# Mutations in a nanobody directed at a thioesterase-like protein

The target was a fluoroacetyl-CoA-specific thioesterase-like domain-containing protein from Carnobacteriaceae, possibly represented here by one domain. The site comprised its N-terminal segment and neighbouring strands, loops and helices, and the binder was a 121-residue nanobody.

Target sequence: MFNTYEKIFTVKESETAEAVGSGSVPVLSTPHMIAYMENTAMDLISEELNETDTSVGVLINVNHLAPTAVNKVVSVEAKQTDKSGKEYTYEIKAYVDEKLIGKATHKRMIVDKEEFMKK

Starting nanobody: ELQLVESGGGLVQAGGSLTVSCAASGSTFSIYALGWSRQAPGKERELVAEISRRGSINYADTVKGRFTISRDNAKNTLYLQMNSLKPEDTAMYYCAALLPTRSLDKPSLYWGQGTQVTVSG

This is the structural model for those sequences.
């Protein structure tokens, strides 16, 4: 229905760079910010899937622009910007208190669940 | 609970202009992404325009350059200004509101009852 979707995430101690081993400081890790972004795009595309289909991420190009402490609320907005066959392109932005903390271009592919798992 | 009421529909000649409005009660618009969809007889409902909480706007290609969506959060009102109207724009126009969700929750989608726009000529 809508081409833009927003989800809200609260940063957990388990999601910090220190906790996941991607850095030494206790702020939101880049991998987990990416997880928030992909989850938001995945939920947006899910409204268009058949029961036998799923979507898989095939590209993400991300800038992590600001550190975010544990317990901060991150708002993630994903916007579909293109569709070509089974490939969907998204622009994704993450915010804390209206401050842009990250942005990405993301691509997802619609695939048959059973056929994908054979590979 | 959020309730949405559209108004401003009517009959207009091709090439003319019309503004439809959507008023909200029971909640404040500021926490919602908002949009206009339309349904012509015998066709599926299609998104016409949307505006996010942060003001990001999208239009369907068929209306881009002719229609303008705007929101007034202080008045709890959503607008669609329609210019250069064509017979193909004839449809029931629906207001929609989408509440952002936390983590694993599905979004809450709210619809108005619709307002008819008829373009003759």
């Amino acid at each position: 229905m809508f081409n833009t979707y927003e989800k809200i995430f609260t940063v957990k101690e388990s999601e910090t760079a220190e906790a996941v081993g991607s850095g030494s400081v206790p702020v939101l890790s880049t991998p987990h910010m990416i997880a928030y972004m992909e989850n938001t795009a995945m939920d947006l595309i899910s409204e268009e899937l058949n029961e036998t289909d799923t979507s898989v991420g095939v590209l993400i190009n991300v800038n992590h622009l600001a550190p975010t402490a544990v317990n901060k609320v991150v708002s993630v907005e994903a916007k579909q910007t293109d569709k070509s066959g089974k490939e969907y392109t998204y622009e994704i932005k993450a915010y804390v208190d209206e401050k842009l903390i990250g942005k990405a271009t993301h691509k997802r592919m619609i695939v048959d669940k059973e056929e994908f798992m054979k590979k | 609970e959020l309730q949405l009421v559209e108004s401003g529909g009517g009959l207009v000649q091709a090439g003319g202009s019309l503004t439809v409005s959507c008023a909200a009660s029971g909640s404040t618009f500021s926490i919602y992404a908002l949009g206009w969809s339309r349904q012509a007889p015998g066709k599926e409902r299609e998104l016409v325009a949307e505006i996010s909480r942060r003001g990001s706007i999208n239009y369907a290609d068929t209306v881009k350059g002719r229609f303008t969506i705007s929101r007034d959060n202080a008045k709890n009102t959503l607008y669609l200004q329609m210019n250069s109207l064509k017979p193909e724009d004839t449809a029931m126009y629906y207001c929609a509101a989408l509440l952002p969700t936390r983590s694993l929750d599905k979004p809450s989608l709210y619809w108005g009852q619709g307002t008819q726009v008829t373009v003759s000529g």

All structures and changes in binding were predicted computationally, and none was measured. Numbering runs sequentially along each chain and follows no antibody scheme.

In the starting model, the nanobody's CDR2 loop made mostly polar contacts, including salt bridges to target Glu6 and Glu98. Its CDR3 loop lay against target Phe2, Tyr5 and Ile8. Each mutant was made from, and compared with, the current lead, meaning the best design up to that point.

## CDR2 and the target's strands

The first mutant changed arginine 53 to leucine, arginine 54 to leucine and asparagine 58 to serine, and predicted affinity fell sharply. Both arginines had formed salt bridges with target Glu6, and Arg54 also with target Glu98, while Asn58 had hydrogen-bonded to target Thr4 and Lys79. The mutant could not be placed reliably, plausibly because leucine offers acidic residues no compensating charge.

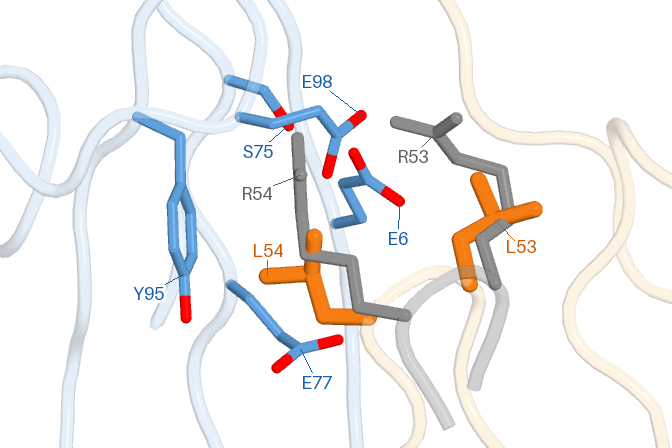
Arginines 53 and 54 to leucine, overlaid on the earlier pose, with old side chains gray, new ones orange and target residues, including Glu6 and Glu98, blue. In every panel, a dashed line is a polar contact in that particular model; the description keeps to bonds found in a majority of the models.

Glycine 35 to arginine, arginine 53 to histidine and proline 100 to asparagine together also caused a large decrease in predicted affinity. No dependable complex emerged. Gly35 had sat just within reach of target Phe2, where arginine may be too bulky, and the other mutations put at risk Arg53's salt bridge and Pro100's packing against target Glu6 and Ile8.

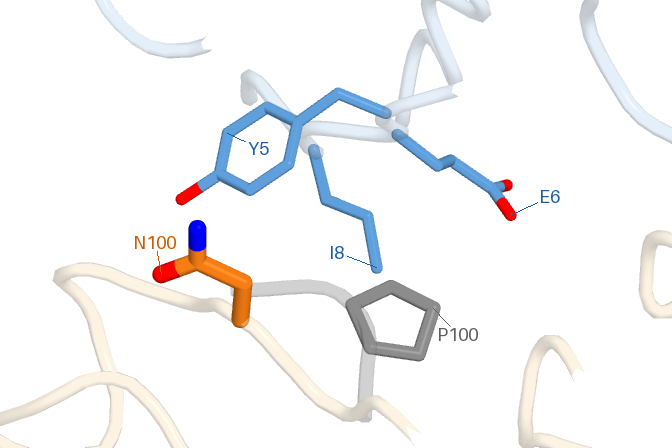
Proline 100 to asparagine, overlaid on the earlier pose beside target Tyr5, Glu6 and Ile8.

With glutamate 50 to serine, proline 100 to tyrosine and threonine 101 to arginine, the modelled interface deteriorated severely, leaving the binding orientation uncertain. Glu50 had hydrogen-bonded to target Asn3 and Thr4, which serine is probably too short to reach. The larger CDR3 residues may also have disturbed the backbone pairing between Thr101 and target Ile8.

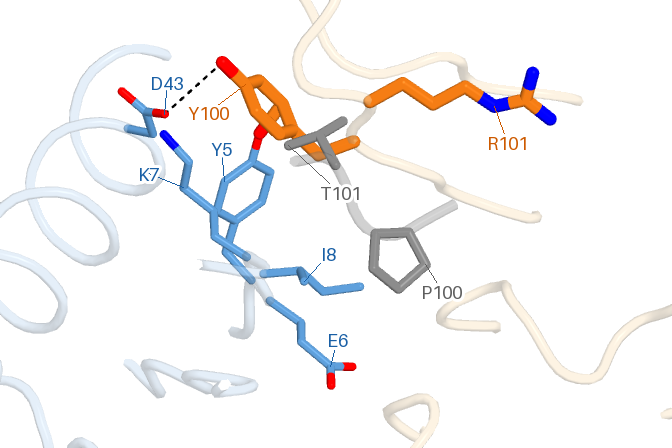
Proline 100 to tyrosine and threonine 101 to arginine, with target Tyr5 through Ile8 and Asp43.

Serine 52 to threonine raised predicted affinity, and this mutant became the current lead. Ser52 had hydrogen-bonded to target Glu77, whereas Thr52 rested against target Thr4. Threonine's extra methyl group probably filled the space over the strand well enough to outweigh the lost bond.

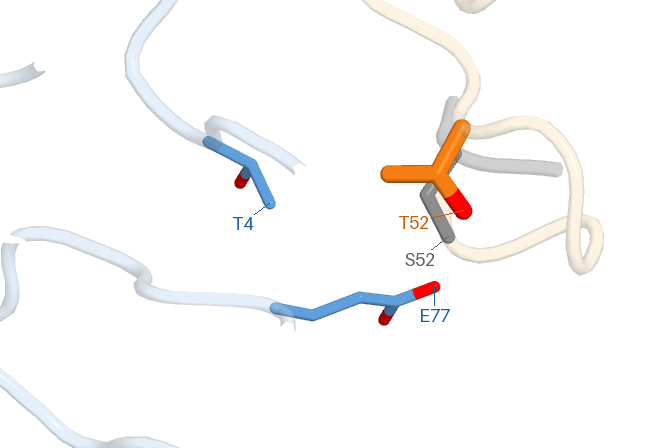
Serine 52 to threonine, with target Thr4 and Glu77.

Combining glutamate 50 to alanine, arginine 53 to valine and arginine 54 to leucine made predicted affinity fall steeply, and no credible binding mode was found. In the current lead, these arginines together engaged target Glu6, Glu77 and Glu98, and Glu50 bonded to the target's backbone. Nonpolar side chains can supply neither kind of interaction, which likely explains the loss.

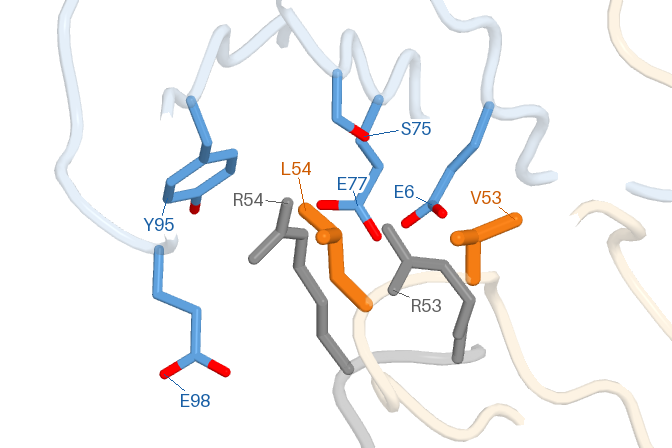
Arginine 53 to valine and arginine 54 to leucine, with target Glu6, Glu77, Tyr95 and Glu98.

## CDR3 and CDR1 along the N-terminal segment

Glycine 35 to alanine, serine 103 to asparagine and aspartate 105 to asparagine left predicted affinity essentially unchanged and were not kept. Ala35 made fuller contact with target Phe2, but binder Glu50 lost its packing there. Positions 103 and 105 still bonded to target Lys7 through the backbone, which may explain their tolerance of new side chains.

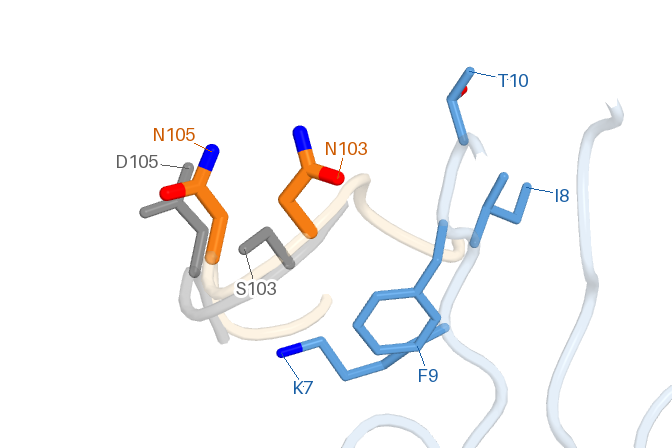
Serine 103 and aspartate 105 to asparagine, with target Lys7 through Thr10.

When alanine 33 to glycine was paired with leucine 98 to arginine, predicted affinity decreased. Arg98 preserved leucine's packing against target Phe2 and Tyr5 and added a salt bridge to target Glu47. However, binder Arg54 lost its bridge to target Glu77, and binder Lys106 its hydrogen bond to target Ser46. Those losses, or extra flexibility from glycine, may have outweighed the gain.

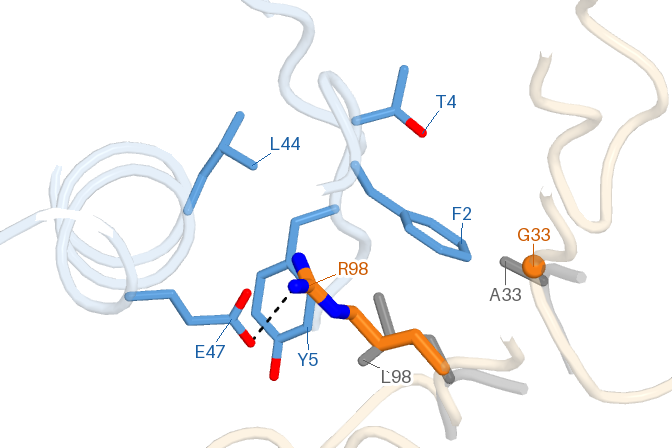
Alanine 33 to glycine and leucine 98 to arginine, with target Phe2, Tyr5 and Glu47.

A mutant carrying leucine 98 to histidine, proline 100 to lysine and aspartate 105 to serine showed a large fall in predicted affinity. Its position on the target was unresolved. Placing a polar ring against target Phe2 and Tyr5 while removing a rigid proline could have unsettled CDR3, although the effects were not separated.

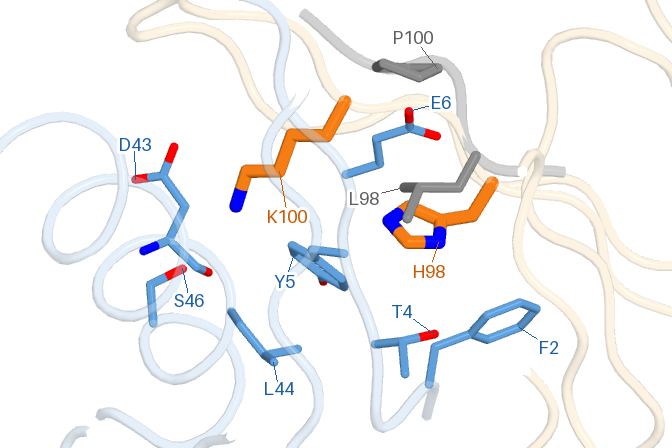
Leucine 98 to histidine and proline 100 to lysine, with target Phe2, Tyr5, Glu6 and Asp43.

Leucine 98 to arginine together with serine 103 to arginine held predicted affinity about level, so the current lead stayed. Arg98 again reached target Glu47. Arg103 extended over target Phe9 to bond with the Thr10 backbone and pair with Glu15. Its closeness to the positive target Lys12, and the loss of hydrogen bonds from binder Asp105 and Lys106, may have offset these additions.

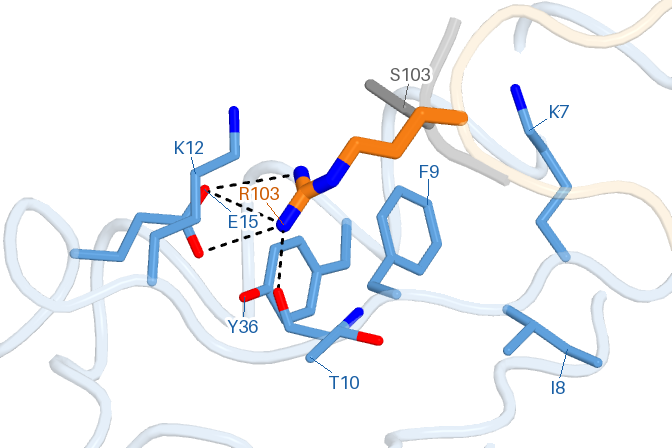
Serine 103 to arginine, with target Phe9, Thr10, Lys12 and Glu15.

Leucine 98 to arginine and serine 103 to arginine were then joined by leucine 109 to aspartate, and the modelled interface improved. All three were carried forward. The arginines made much the same contacts as in the preceding mutant, so the comparison pointed to Asp109 as the deciding change in this background.

Its own contacts did not explain the gain: it stayed on target Phe2, lost target Met1 and lay near the like-charged target Glu47. The benefit may have been indirect, since Arg98 now bonded to the backbone of target Thr4 and binder Asp105 kept its bond to target Lys7.

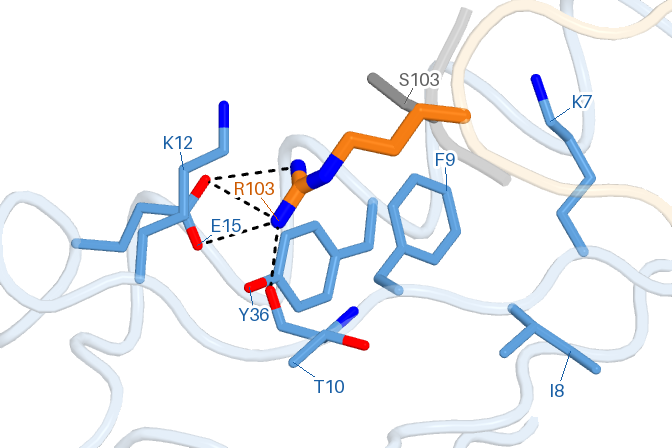
Serine 103 to arginine in the triple mutant, with target Lys7, Phe9, Lys12 and Glu15.

After leucine 34 to methionine and leucine 104 to glycine, predicted affinity rose, and both mutations entered the current lead. Before and after, position 34 only grazed target Phe2 and position 104 target Lys7. Elsewhere, binder Arg53 gained a salt bridge to target Glu98 and binder Arg54 one to target Glu6, although some other contacts were lost. A subtle repositioning of the loops is a possible cause, with neither mutation tested alone.

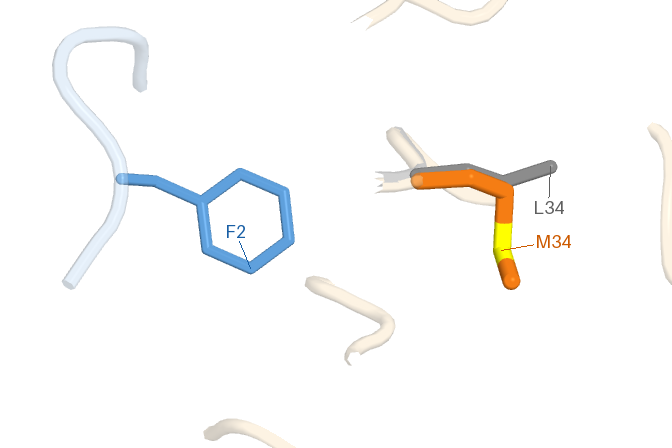
Leucine 34 to methionine, with target Phe2.

## The acidic patches and the surface around target Tyr5

Arginine 54 to tyrosine, alanine 96 to leucine and lysine 106 to glycine decreased predicted affinity. Tyr54 retained contact with target Tyr95 but gave up the salt bridges to target Glu6, Glu77 and Glu98. Gly106 could not replace lysine's bridge to target Asp43, while Leu96 met target Phe2 as alanine had. Lost charge pairing was the likeliest explanation.

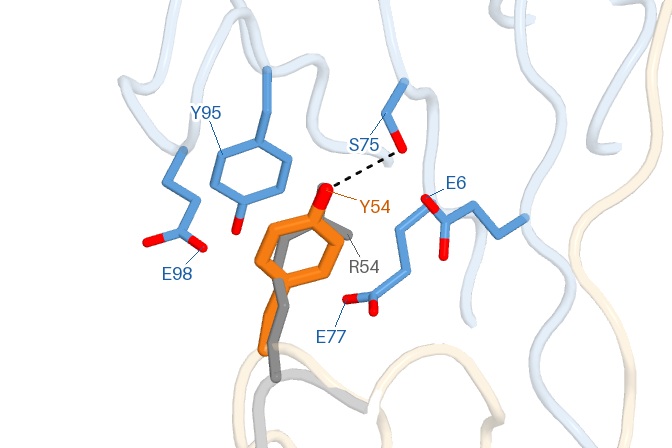
Arginine 54 to tyrosine, with target Glu6, Ser75, Glu77, Tyr95 and Glu98.

With threonine 101 to methionine alone, the modelled interface deteriorated. Backbone pairing with target Glu6 and Ile8 survived, as did packing against target Tyr5, but the hydrogen bond to Tyr5 disappeared. This suggested that a small hydroxyl-bearing side chain suited the position better than a longer, nonpolar one.

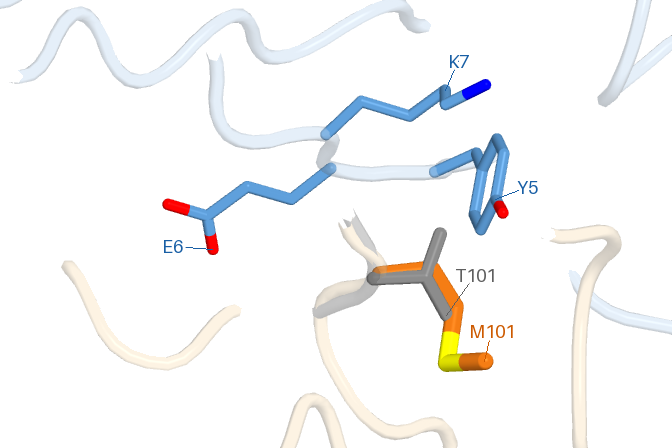
Threonine 101 to methionine, with target Tyr5, Glu6 and Lys7.

Alanine 96 to leucine plus arginine 98 to tyrosine produced a steep fall in predicted affinity. Both positions still touched target Phe2, and Tyr98 hydrogen-bonded along the target backbone from Thr4 to Glu6. The salt bridge to target Glu47 was gone, however, as were binder Asp105's backbone bonds to target Tyr5 and Lys7. The new hydrogen bonds apparently did not compensate.

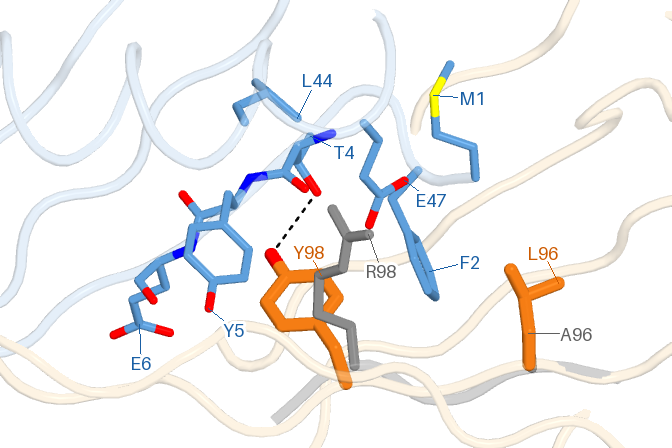
Alanine 96 to leucine and arginine 98 to tyrosine, with target Phe2, Thr4, Tyr5 and Glu47.

For alanine 97 to proline with arginine 102 to tyrosine, predicted affinity decreased greatly, and the complex could not be modelled with confidence. Ala97 had only brushed target Phe2, and Arg102 target Lys7 and Ile8, so direct contacts explained little. Proline, which restricts the backbone and lacks an amide hydrogen, may have distorted the base of CDR3.

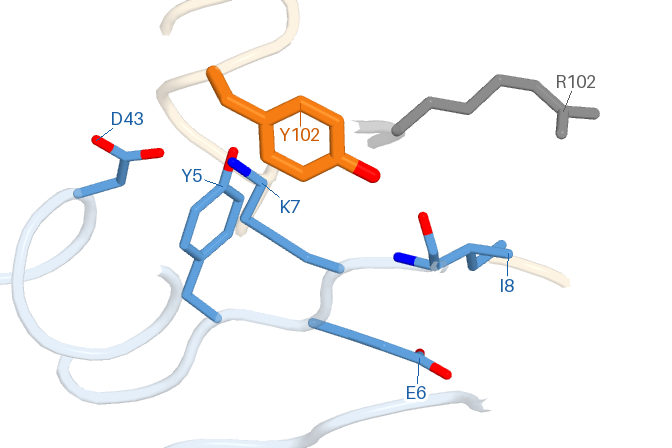
Arginine 102 to tyrosine, overlaid on the earlier pose beside target Tyr5 through Ile8 and Asp43.

Changing arginine 98 to valine and proline 100 to lysine made the modelled interface deteriorate markedly. Val98 still lay against target Phe2 and Tyr5 but lost the bonds to target Thr4 and Glu47. Lys100 contacted target Glu6 and Ile8 without forming a salt bridge. The loss of arginine's polar contacts and of proline's rigidity could both have contributed.

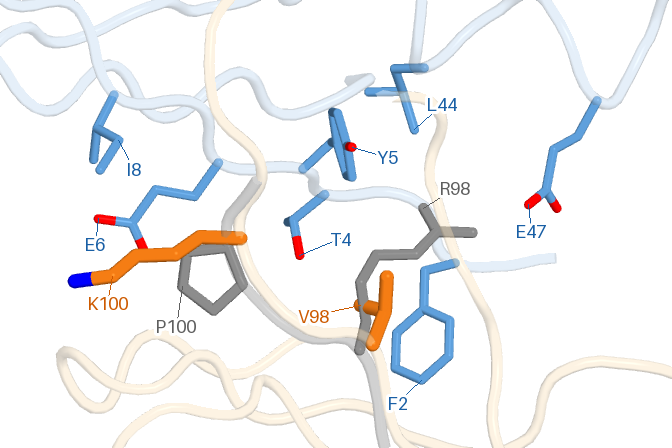
Arginine 98 to valine and proline 100 to lysine, with target Phe2, Tyr5, Glu6, Ile8 and Glu47.

Threonine 52 to arginine, proline 100 to asparagine and proline 107 to arginine sharply lowered predicted affinity. Arg52 paired with target Glu77 and Arg107 with target Glu47, but both glutamates already had partners, and binder Arg54 lost its bridge to Glu77. Asn100 kept contact with target Glu6. Competition among arginines, or a looser loop after the removal of two prolines, may have cost more than the new bridges returned.

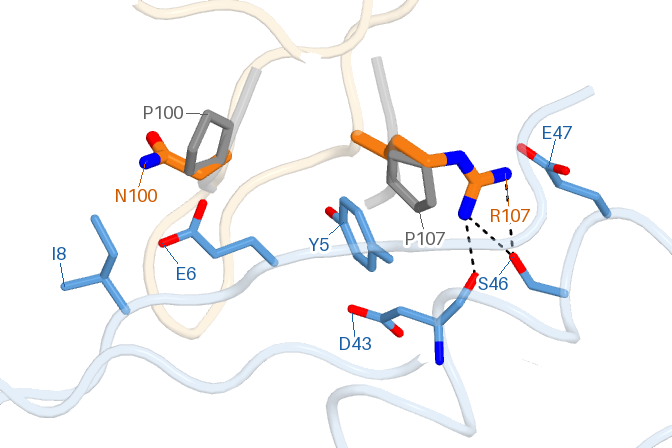
Proline 100 to asparagine and proline 107 to arginine, with target Tyr5, Glu6, Asp43, Ser46 and Glu47.

On its own, arginine 98 to tyrosine caused a large fall in predicted affinity. Tyr98 packed against target Phe2, Thr4 and Tyr5 and formed hydrogen bonds, but had no charge to offer target Glu47. Binder Arg53 and Arg54 also lost their bridges to target Glu98 and Glu6, respectively. Tyrosine was thus sufficient for the kind of loss seen earlier alongside Leu96. Since leucine had served at position 98 before, arginine may have become important once binder Asp109 added negative charge near target Glu47.

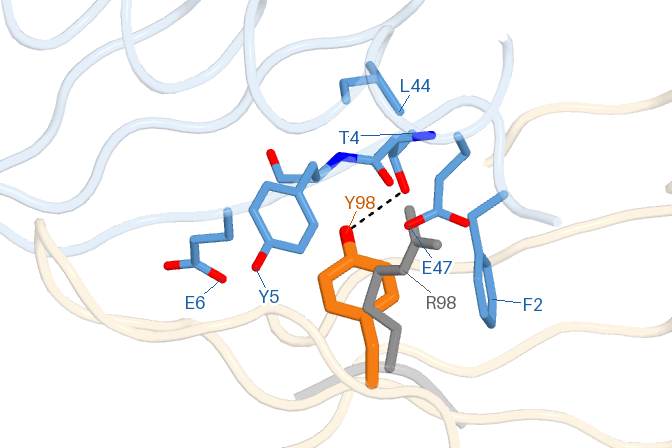
Arginine 98 to tyrosine, with target Phe2, Thr4, Tyr5, Glu6 and Glu47.

## The interface as a whole

The best design carried leucine 34 to methionine, serine 52 to threonine, leucine 98 to arginine, serine 103 to arginine, leucine 104 to glycine and leucine 109 to aspartate. Its predicted affinity was far above that of the starting nanobody, and its interface was modelled with confidence.

Final nanobody: ELQLVESGGGLVQAGGSLTVSCAASGSTFSIYAMGWSRQAPGKERELVAEITRRGSINYADTVKGRFTISRDNAKNTLYLQMNSLKPEDTAMYYCAARLPTRRGDKPSDYWGQGTQVTVSG

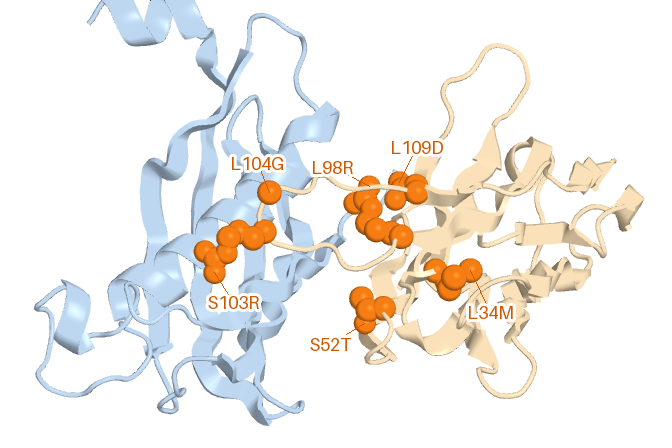
The whole final complex, with the target pale blue, the nanobody pale orange and side chains that differ from the start as orange spheres.

In CDR2, the predictions favored positive charge facing target Glu6, Glu77 and Glu98, supplied by binder Arg53 and Arg54. Beside them, binder Glu50 hydrogen-bonded to the target's backbone, and threonine was preferred to serine at position 52, against target Thr4. Every mutant that replaced binder Glu50, Arg53 or Arg54 lost predicted affinity, although each carried several mutations.

In CDR3, they favored a loop that covered target Phe2 and Tyr5 and paired its backbone with the strand at target Glu6 and Ile8. The best-supported side chains were Arg98, which combined packing on those aromatic rings with a salt bridge to target Glu47, and Thr101, which hydrogen-bonded to target Tyr5. Binder Arg103 reached target Glu15, but it and Arg98 improved the modelled interface only when accompanied by Asp109.

The predictions disfavored uncharged replacements for the arginines facing acidic residues, methionine at binder position 101, and combinations that removed Pro100 or introduced proline at position 97. Extra salt bridges did not by themselves raise predicted affinity, particularly where existing ones were lost in exchange.